# A minibinder against the Verrucomicrobiota beta sliding clamp

A methionine near the C-terminus of the beta sliding clamp is the landmark of this binding site, with aromatic side chains from two helices of the starting binder gathered around it. The target, from Verrucomicrobiota, belongs to the family of ring-shaped proteins that hold bacterial DNA polymerase on DNA. The binder is a helical miniprotein of 77 residues. All structures and binding effects described here come from computed models of the complex and their scoring, not from measurement.

Target sequence: MQCEIVRTSFLEALNLAQSVVGSRTTLPILNNVLLDADPSGKLSLFASDLQTTLQLRIDAEVKEAGRTTLPARRLFAIAKEVAAKELTLTTNEKEESTLIGGRSSFRLFGMPANDYPTPPALSDSPSFCIPESVFVRLLRRTAYAMSNDEMRYVLHGELICWKGARLTVVATDGKRLALMESPVSEEAEEEIQGVVPARSITELLRILSEEEEKKVAIWLESNRLLLQSERIVFSSKLVDGKYPNYRAAIPQEGSEKIYIPRETFLSALRRVSIVAGEKLVPVRLHFQKDELELLCSSAEIGEAKETVPIRYGGEQIRAAFNVVYLMEPLRESSADEIALQLREASGPCVFKDEEAFLYVVMPMRNA

Starting design: NLFVYFIIYYIEMIIGANLSLEEMKEELRERLEQFRKHGYKLTPEDAEELREMLKEITSDDEEIEEFIEVFKEYVNQ

Structure prediction before any mutation:
């Protein structure tokens, strides 16, 4: 294998690939990235941790086609530090590579490409297509609600549900629920769903752009998800297990809506929570005509109070919440105003905005 | 049923509050009554799911069965 590549392109590709390479593998070759120089003038990088895979392609001047694997993190560090515009990569039959950039020369010991996991094959027909920006929004608006409890492993991920011509993304930790929907290009013959692991969600949010309007193709299969864009192919195994019936947790009632300016509410929550100390304490909300009062206190720091103007004409309501569970959906929303539905201090609170987003949060007891 | 997870969350808060057993049961009834008012329907299967999840948060079998008895007042309501 012999090719010449632009350093900055290689660096960018290695940065994404090394993230998939995990830091605690028992198979030494999985610390490496698969490199494949194609006669068409492309260098493919492929990384796998056996659960999540990423394939990228960059432009290259290919003098001799071939494949090898090289240590991903070391290769990234070299590409970062070398002061040349272009790099030359040459590999012999012993899987020894020479990487040259300007005055710098590195000899690297690799492993055979044939011992590396095979990149996934894509069928001709994806399940559906969706704008990359929209798919990122679906994930970002819900990802914070995933469980971190590894004992409840099916909640350590996001449910992706394809039903009709709609895609629904759901996350919950059993204390709150975040859900967002979007239309997709194809109608499902039957409902198909799967849980994408939290690690794969994290990698997707690193790789994909909320500013990219081009569509991605998605294969939602029984045991894996694949995603293809112009530059990447991503795959993830799905979590084995049954996701809880989240629809049962969505209140059926239509209580009077409370309209709250999003940025004002988020900023007020951030300020009053300063006094929470090391131990998480509730924020107390008092809803009254056109005014919301926030109170937070701790024994070690003190008390904070703030009022927010709102649109509300109903009965007074007092409820207490984990402040983080309020701030997270507000932080990820772009709406000017949110709609909140809360009937009583011990019942569910529902957040909605002008997008197809739904959030259910349970209040704390001492309201 | 995700709804059972919300009940577990509330029971964890109740247990941490140093209440008498009768006070804990009354607070659980109050929460379950709100769920009934919102149209949630509870099944015998939900009670069994709750029992299994309660074993994760307390080792007091008597306490578990007392919470299950309260929960069963709302099954098929």

The methionine is target M362, and binder F6, Y9 and F35 lie against it. At the start of the binder's first helix, L2 sits among target T172, L177, P244, Y246 and A249, while binder Y5 rests on target R152, L155, G174 and P244. Further along, binder Y10 and M13 reach target R365. The second helix runs past the target loop spanning R343 to P348. Binder E27 and E56 form salt bridges with target R365 and R152, respectively.

Each trial makes one mutation in the working design, the best one so far, and is judged against it.

## Trial 1: Q34A

Q34A, in the binder's second helix, is computed to be favorable. The glutamine rests against target E344, and the alanine keeps that contact while also meeting target S346. Alanine suits a helix and has no flexible side chain to immobilize, so it may let the helix settle more easily against this loop. Q34A enters the working design.

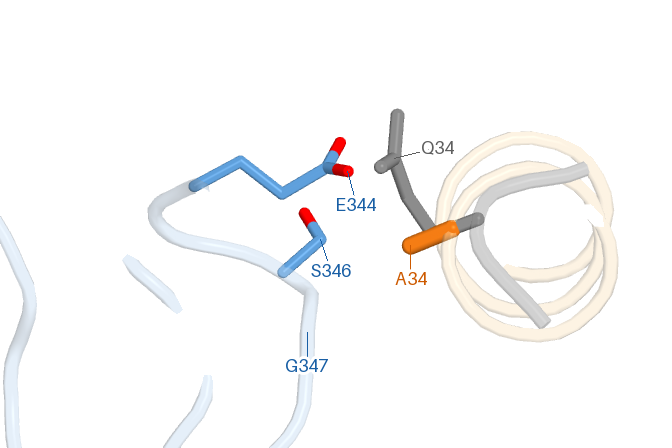
Q34A beside target E344, S346 and G347, with the old side chain in gray, the new one in orange and target residues in blue. In every panel, a dashed line is a polar contact in that particular model; the text counts only contacts that most of the models share.

## Trial 2: Y40F

Y40F, in the loop after the binder's second helix, leaves the score essentially unchanged. The tyrosine lies against target A248, A249, P251 and P348 and forms a hydrogen bond to the A249 backbone. Phenylalanine gives up that bond and the A248 contact but retains the rest. This suggests that the ring, set against the prolines, matters more than its hydroxyl. The working design keeps Y40.

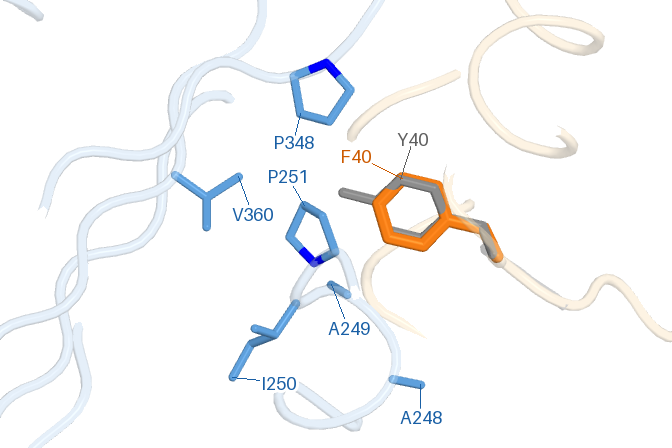
Y40F with target A248, A249, P251 and P348.

## Trial 3: F6I

With F6I in its first helix, the design is a poorer predicted binder. The phenylalanine spans target G174, K175, A249 and M362, whereas isoleucine reaches only A249 and M362. Nearby, binder Y5 loses target G174, and binder Y10 trades target R365 for M362 and a hydrogen bond to the P363 backbone, a bond that binder R31 loses. A shorter, branched side chain probably cannot fill the space taken by the flat ring. F6 is retained.

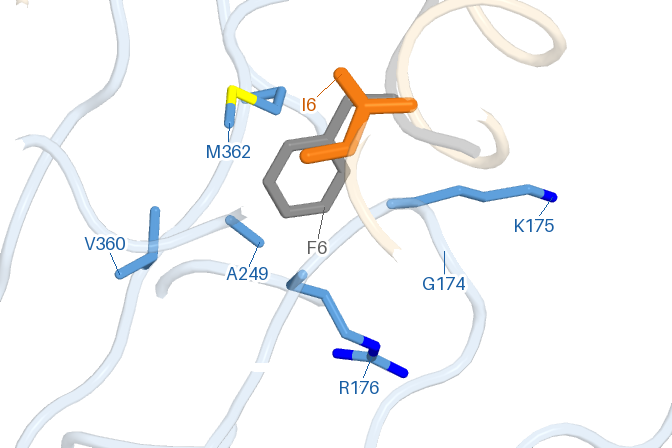
F6I with target G174, K175, A249 and M362.

## Trial 4: N1Q

N1Q, at the binder's N-terminus, is computed to be neutral. Both amides only graze target P244, N245 and A248, so the extra methylene finds little to do. Elsewhere, binder L2 loses its backbone hydrogen bond with target N245, and binder H38 gains contact with target P251. These shifts may be minor or may offset each other. The mutation is not carried forward.

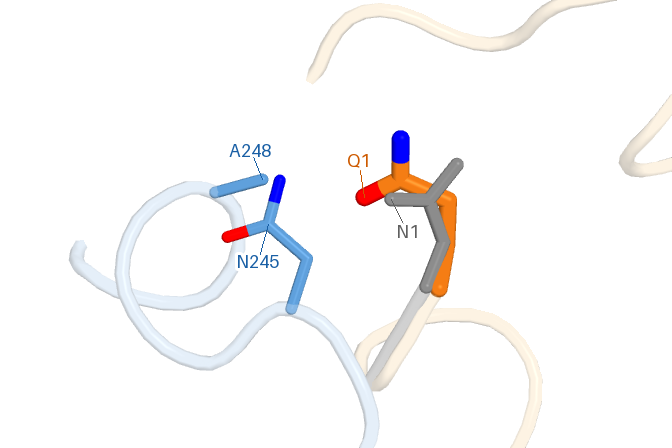
N1Q near target N245 and A248.

## Trial 5: M53F

The design carrying M53F, in the binder's third helix, scores about level with the working design. The methionine makes only glancing contact with target R152, as does the phenylalanine. An aromatic ring can stack against arginine, but this position appears too peripheral to make use of that. M53 stays.

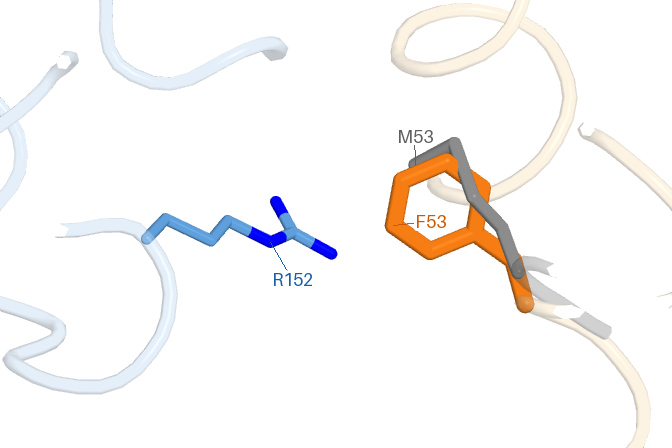
M53F near target R152.

## Trial 6: F6Y

F6Y is expected to give a binder of similar strength. The tyrosine preserves the phenylalanine's contacts with target G174, A249 and M362, loses K175, and adds a hydrogen bond to the A249 backbone. Binder L2 also picks up target N245, and binder E56 meets target M151. The ring evidently still fits, but the new bond may do no more than repay the cost of taking a hydroxyl out of water. The working design keeps F6.

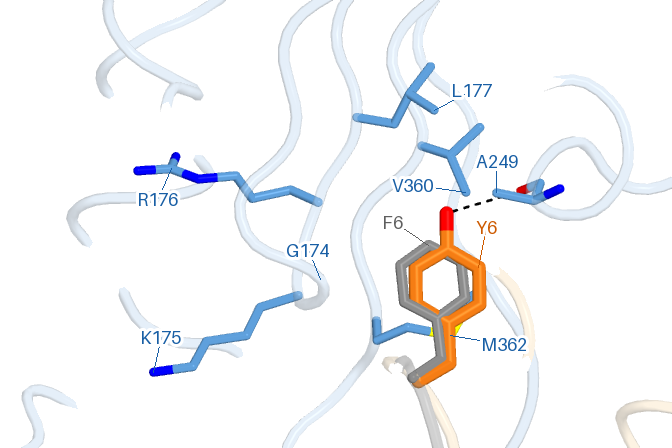
F6Y with target G174, K175, A249 and M362.

## Trial 7: L2G

L2G is computed to be strongly unfavorable. The leucine occupies a largely nonpolar pocket formed by target T172, L177, P244, Y246 and A249, and its backbone bonds to that of target N245. With glycine, the complex cannot be modelled reliably, so no new contacts can be described. Removing the side chain presumably empties the pocket and may also loosen the start of the helix. The mutation is discarded.

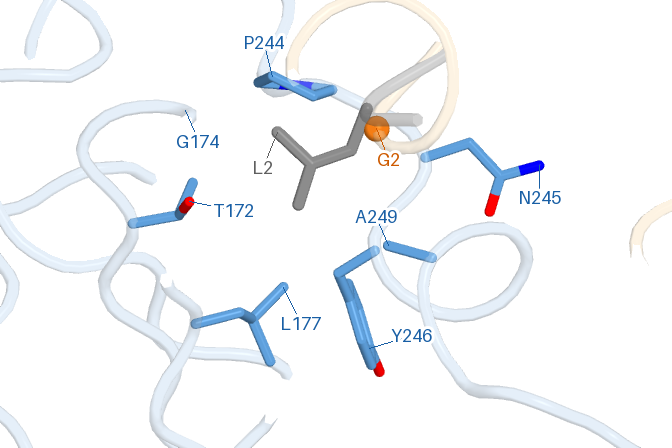
L2G with target T172, L177, P244, Y246 and A249.

## Trial 8: M13W

M13W, late in the binder's first helix, is inferior by the score. The methionine lies along target M364 and R365, but tryptophan holds only M364. Binder H38 also loses target E344 and gains P251. A slender, flexible side chain probably follows this stretch of the target better than a rigid indole does. M13 is retained.

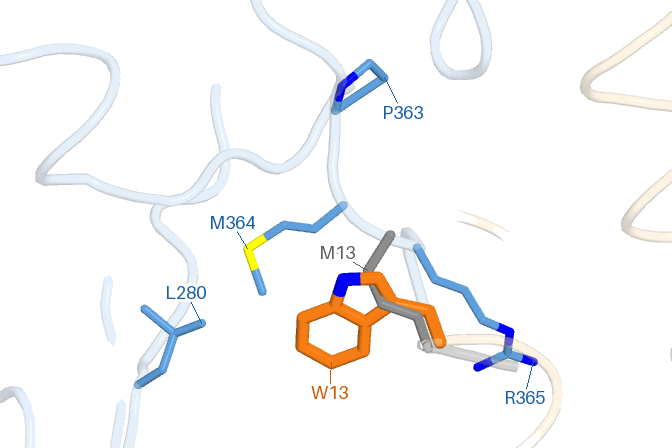
M13W with target P363, M364 and R365.

## Trial 9: R31K

R31K, in the binder's second helix, is expected to make a weaker binder. The arginine touches target S346 and donates hydrogen bonds to the backbone of target S346 and P363. Lysine keeps the touch but loses the bonds, and a new contact between binder F6 and target R176 does not make up the difference. Since the charge is the same, the likely cause is loss of the broad guanidinium group, which can bridge separate backbone carbonyls. R31 stays.

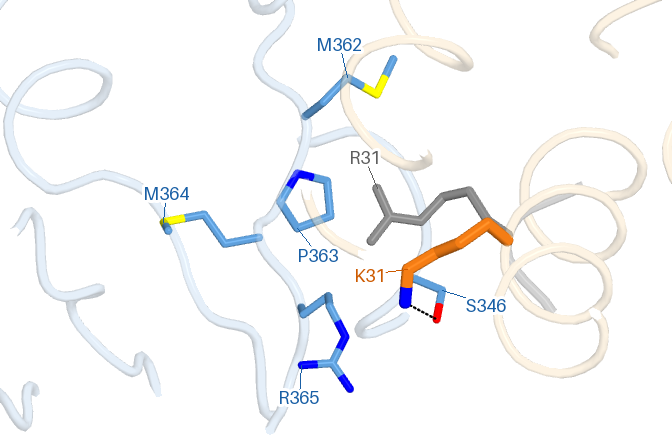
R31K with target S346, P363 and neighboring residues.

## Trial 10: N1T

N1T makes no appreciable difference to the score. Threonine sits against target N245 and A248, which the asparagine only brushes. As with N1Q, binder L2 loses its backbone bond with target N245, and binder H38 gains target P251. The terminal position seems tolerant of different polar residues, and closer contact there brings no net gain. The working design keeps N1.

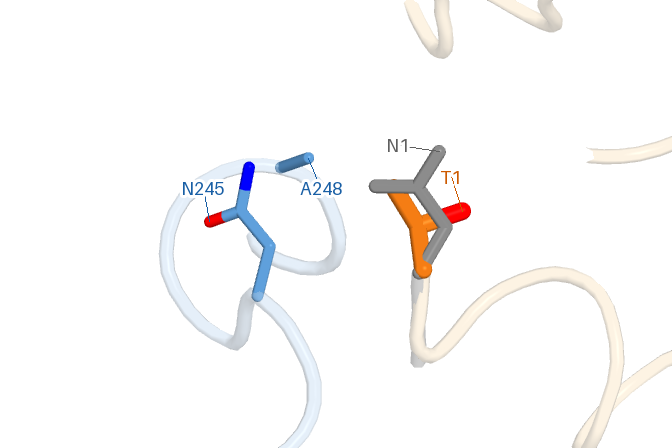
N1T near target N245 and A248.

## Trial 11: F3W

F3W, in the binder's first helix, is neither a better nor a poorer predicted binder. The phenylalanine skims target A248 and A249, while the larger tryptophan makes fuller contact with them. These small side chains probably offer too shallow a surface to reward the extra bulk. The mutation is not adopted.

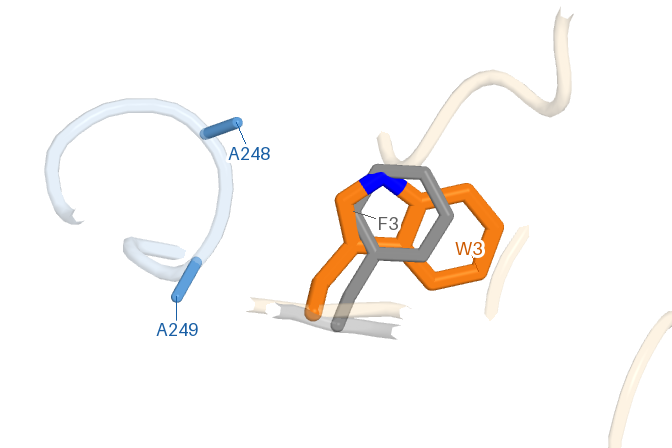
F3W beside target A248 and A249.

## Trial 12: F6Q

With F6Q, the design is expected to be a much weaker binder. The phenylalanine's seat among target G174, K175, A249 and M362 is handed to a flexible amide, and the prediction no longer yields a dependable binding arrangement. Glutamine likely fails to replace the broad nonpolar face that both phenylalanine and tyrosine provide. F6 is retained.

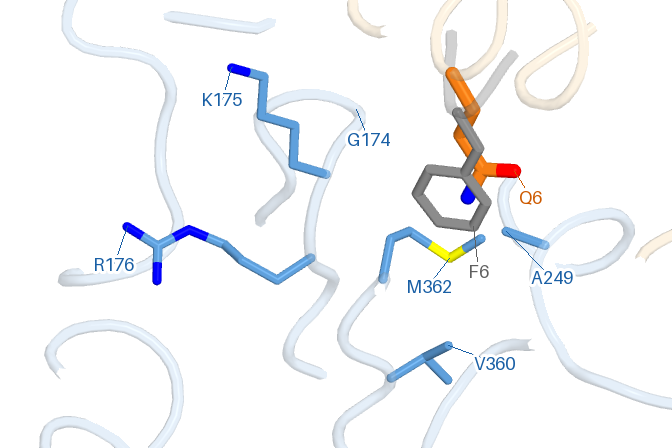
F6Q with target G174, K175, A249 and M362.

## Trial 13: L2D

L2D is far inferior by the score. In place of the leucine enclosed by target T172, L177, P244, Y246 and A249, it offers a short, charged side chain, and the binder's placement becomes too uncertain to interpret. Burying a carboxylate here would be costly. Taken with L2G, the result suggests that the pocket needs to be filled with nonpolar bulk. L2 stays.

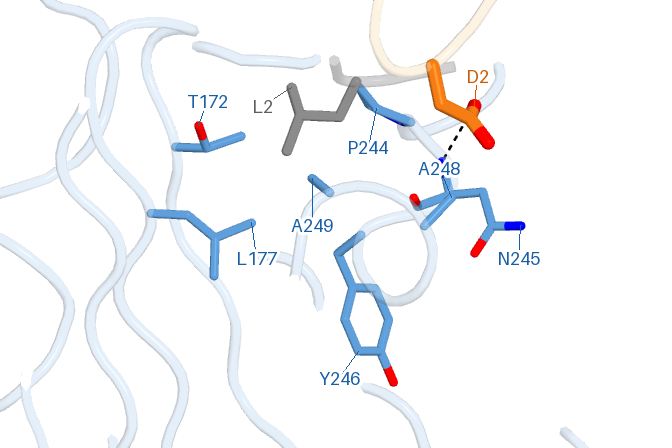
L2D with target T172, L177, P244, Y246 and A249.

## Trial 14: F3V

F3V makes the design a better predicted binder. Valine rests directly on target A249, where the phenylalanine has only a marginal hold on A248 and A249. Binder Y40 loses its contact with target A248. Contact alone does not explain the gain, since tryptophan also meets A249 without benefit. A compact side chain may simply let the helix sit more comfortably. F3V joins Q34A in the working design.

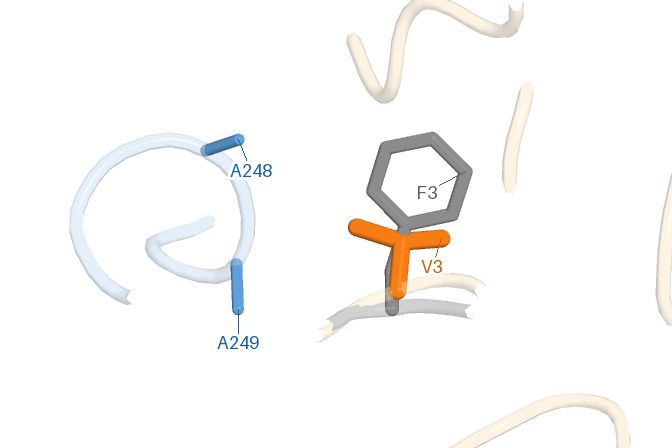
F3V beside target A248 and A249.

## Trial 15: F6I

F6I, now made alongside V3, is computed to be strongly unfavorable. The phenylalanine here touches target G174, K175, A249, V360 and M362, and isoleucine retains only M362. Binder Y5, Y10 and R31 change partners as they do in trial 3, and binder V3 gains target A248. The penalty is larger than before, perhaps because isoleucine now forfeits A249 and V360 as well. The working design keeps F6.

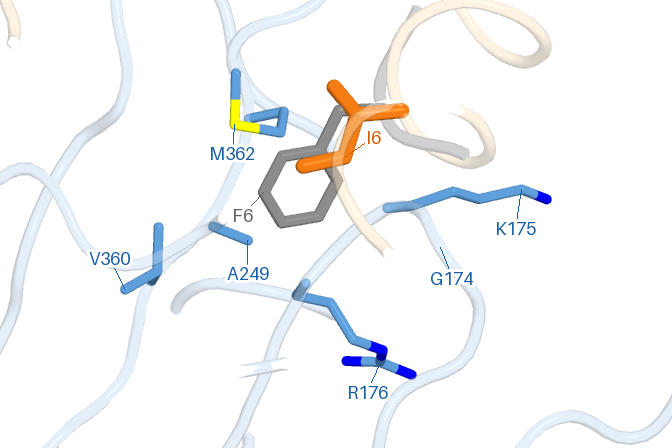
F6I with target G174, K175, A249, V360 and M362.

## Trial 16: F6Y

In the design containing V3, F6Y is inferior by the score. Tyrosine again bonds to the backbone of target A249 and keeps G174, A249 and M362, but gives up K175 and V360. Binder L2 loses target L177, while binder H38 gains a hydrogen bond to target E344 and binder Y40 regains target A248. The same mutation is neutral in trial 6, so the more complete nonpolar fit of the V3 design may leave less room for a hydroxyl. F6 is retained.

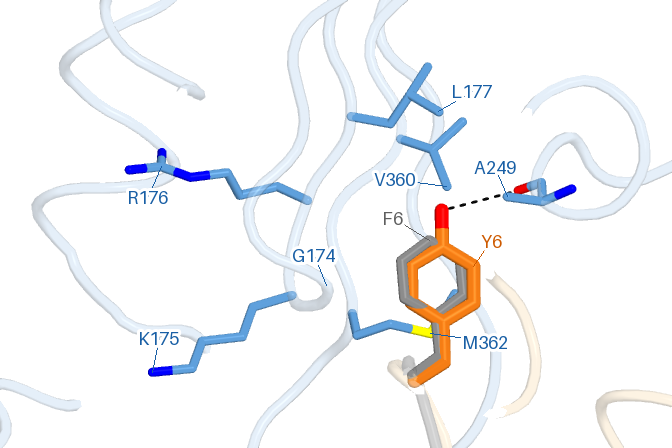
F6Y with target G174, K175, A249, V360 and M362.

## The design with F3V and Q34A

The best design overall comes from trial 14 and carries F3V and Q34A. It is a far better predicted binder than the starting design, and its interface is modelled with confidence.

Final design: NLVVYFIIYYIEMIIGANLSLEEMKEELRERLEAFRKHGYKLTPEDAEELREMLKEITSDDEEIEEFIEVFKEYVNQ

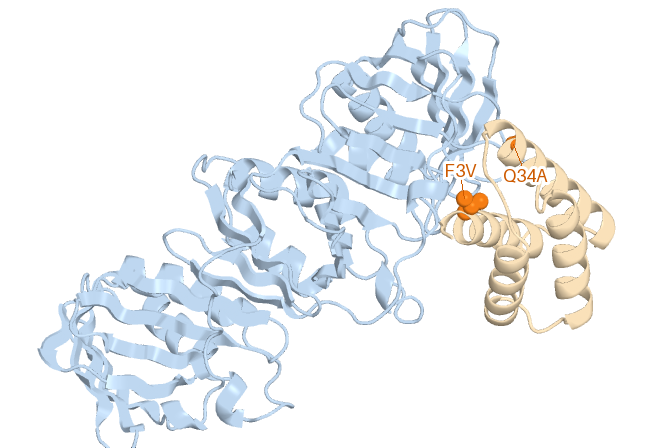
The whole final complex, with the target in pale blue, the binder in pale orange and the side chains that differ from the start as orange spheres.

## What the target wants from a binder

The predictions favor nonpolar anchors at binder positions 2 and 6. Leucine at position 2 fills the pocket lined by target T172, L177, P244, Y246 and A249, where glycine and aspartate are heavily penalized. Phenylalanine at position 6 reaches from target G174 and K175 to A249, V360 and M362. Isoleucine and glutamine should be avoided there, and tyrosine at best breaks even.

Toward the target's C-terminus, the models prefer methionine over tryptophan at binder position 13, along target M364 and R365. They prefer arginine over lysine at binder position 31, where it bonds to the backbone of target S346 and P363. Binder Y5, Y9, Y10, E27, F35 and H38 also contribute contacts, although no trial tests them.

At the margins, the predictions favor small side chains: valine at binder position 3, against target A249, and alanine at binder position 34, against target E344 and S346. Binder position 40 accepts tyrosine or phenylalanine, and the substitutions tried at positions 1 and 53 change little. Extra bulk brings no predicted gain at the edges tested, so the models point to keeping the anchors intact and compact residues at positions 3 and 34.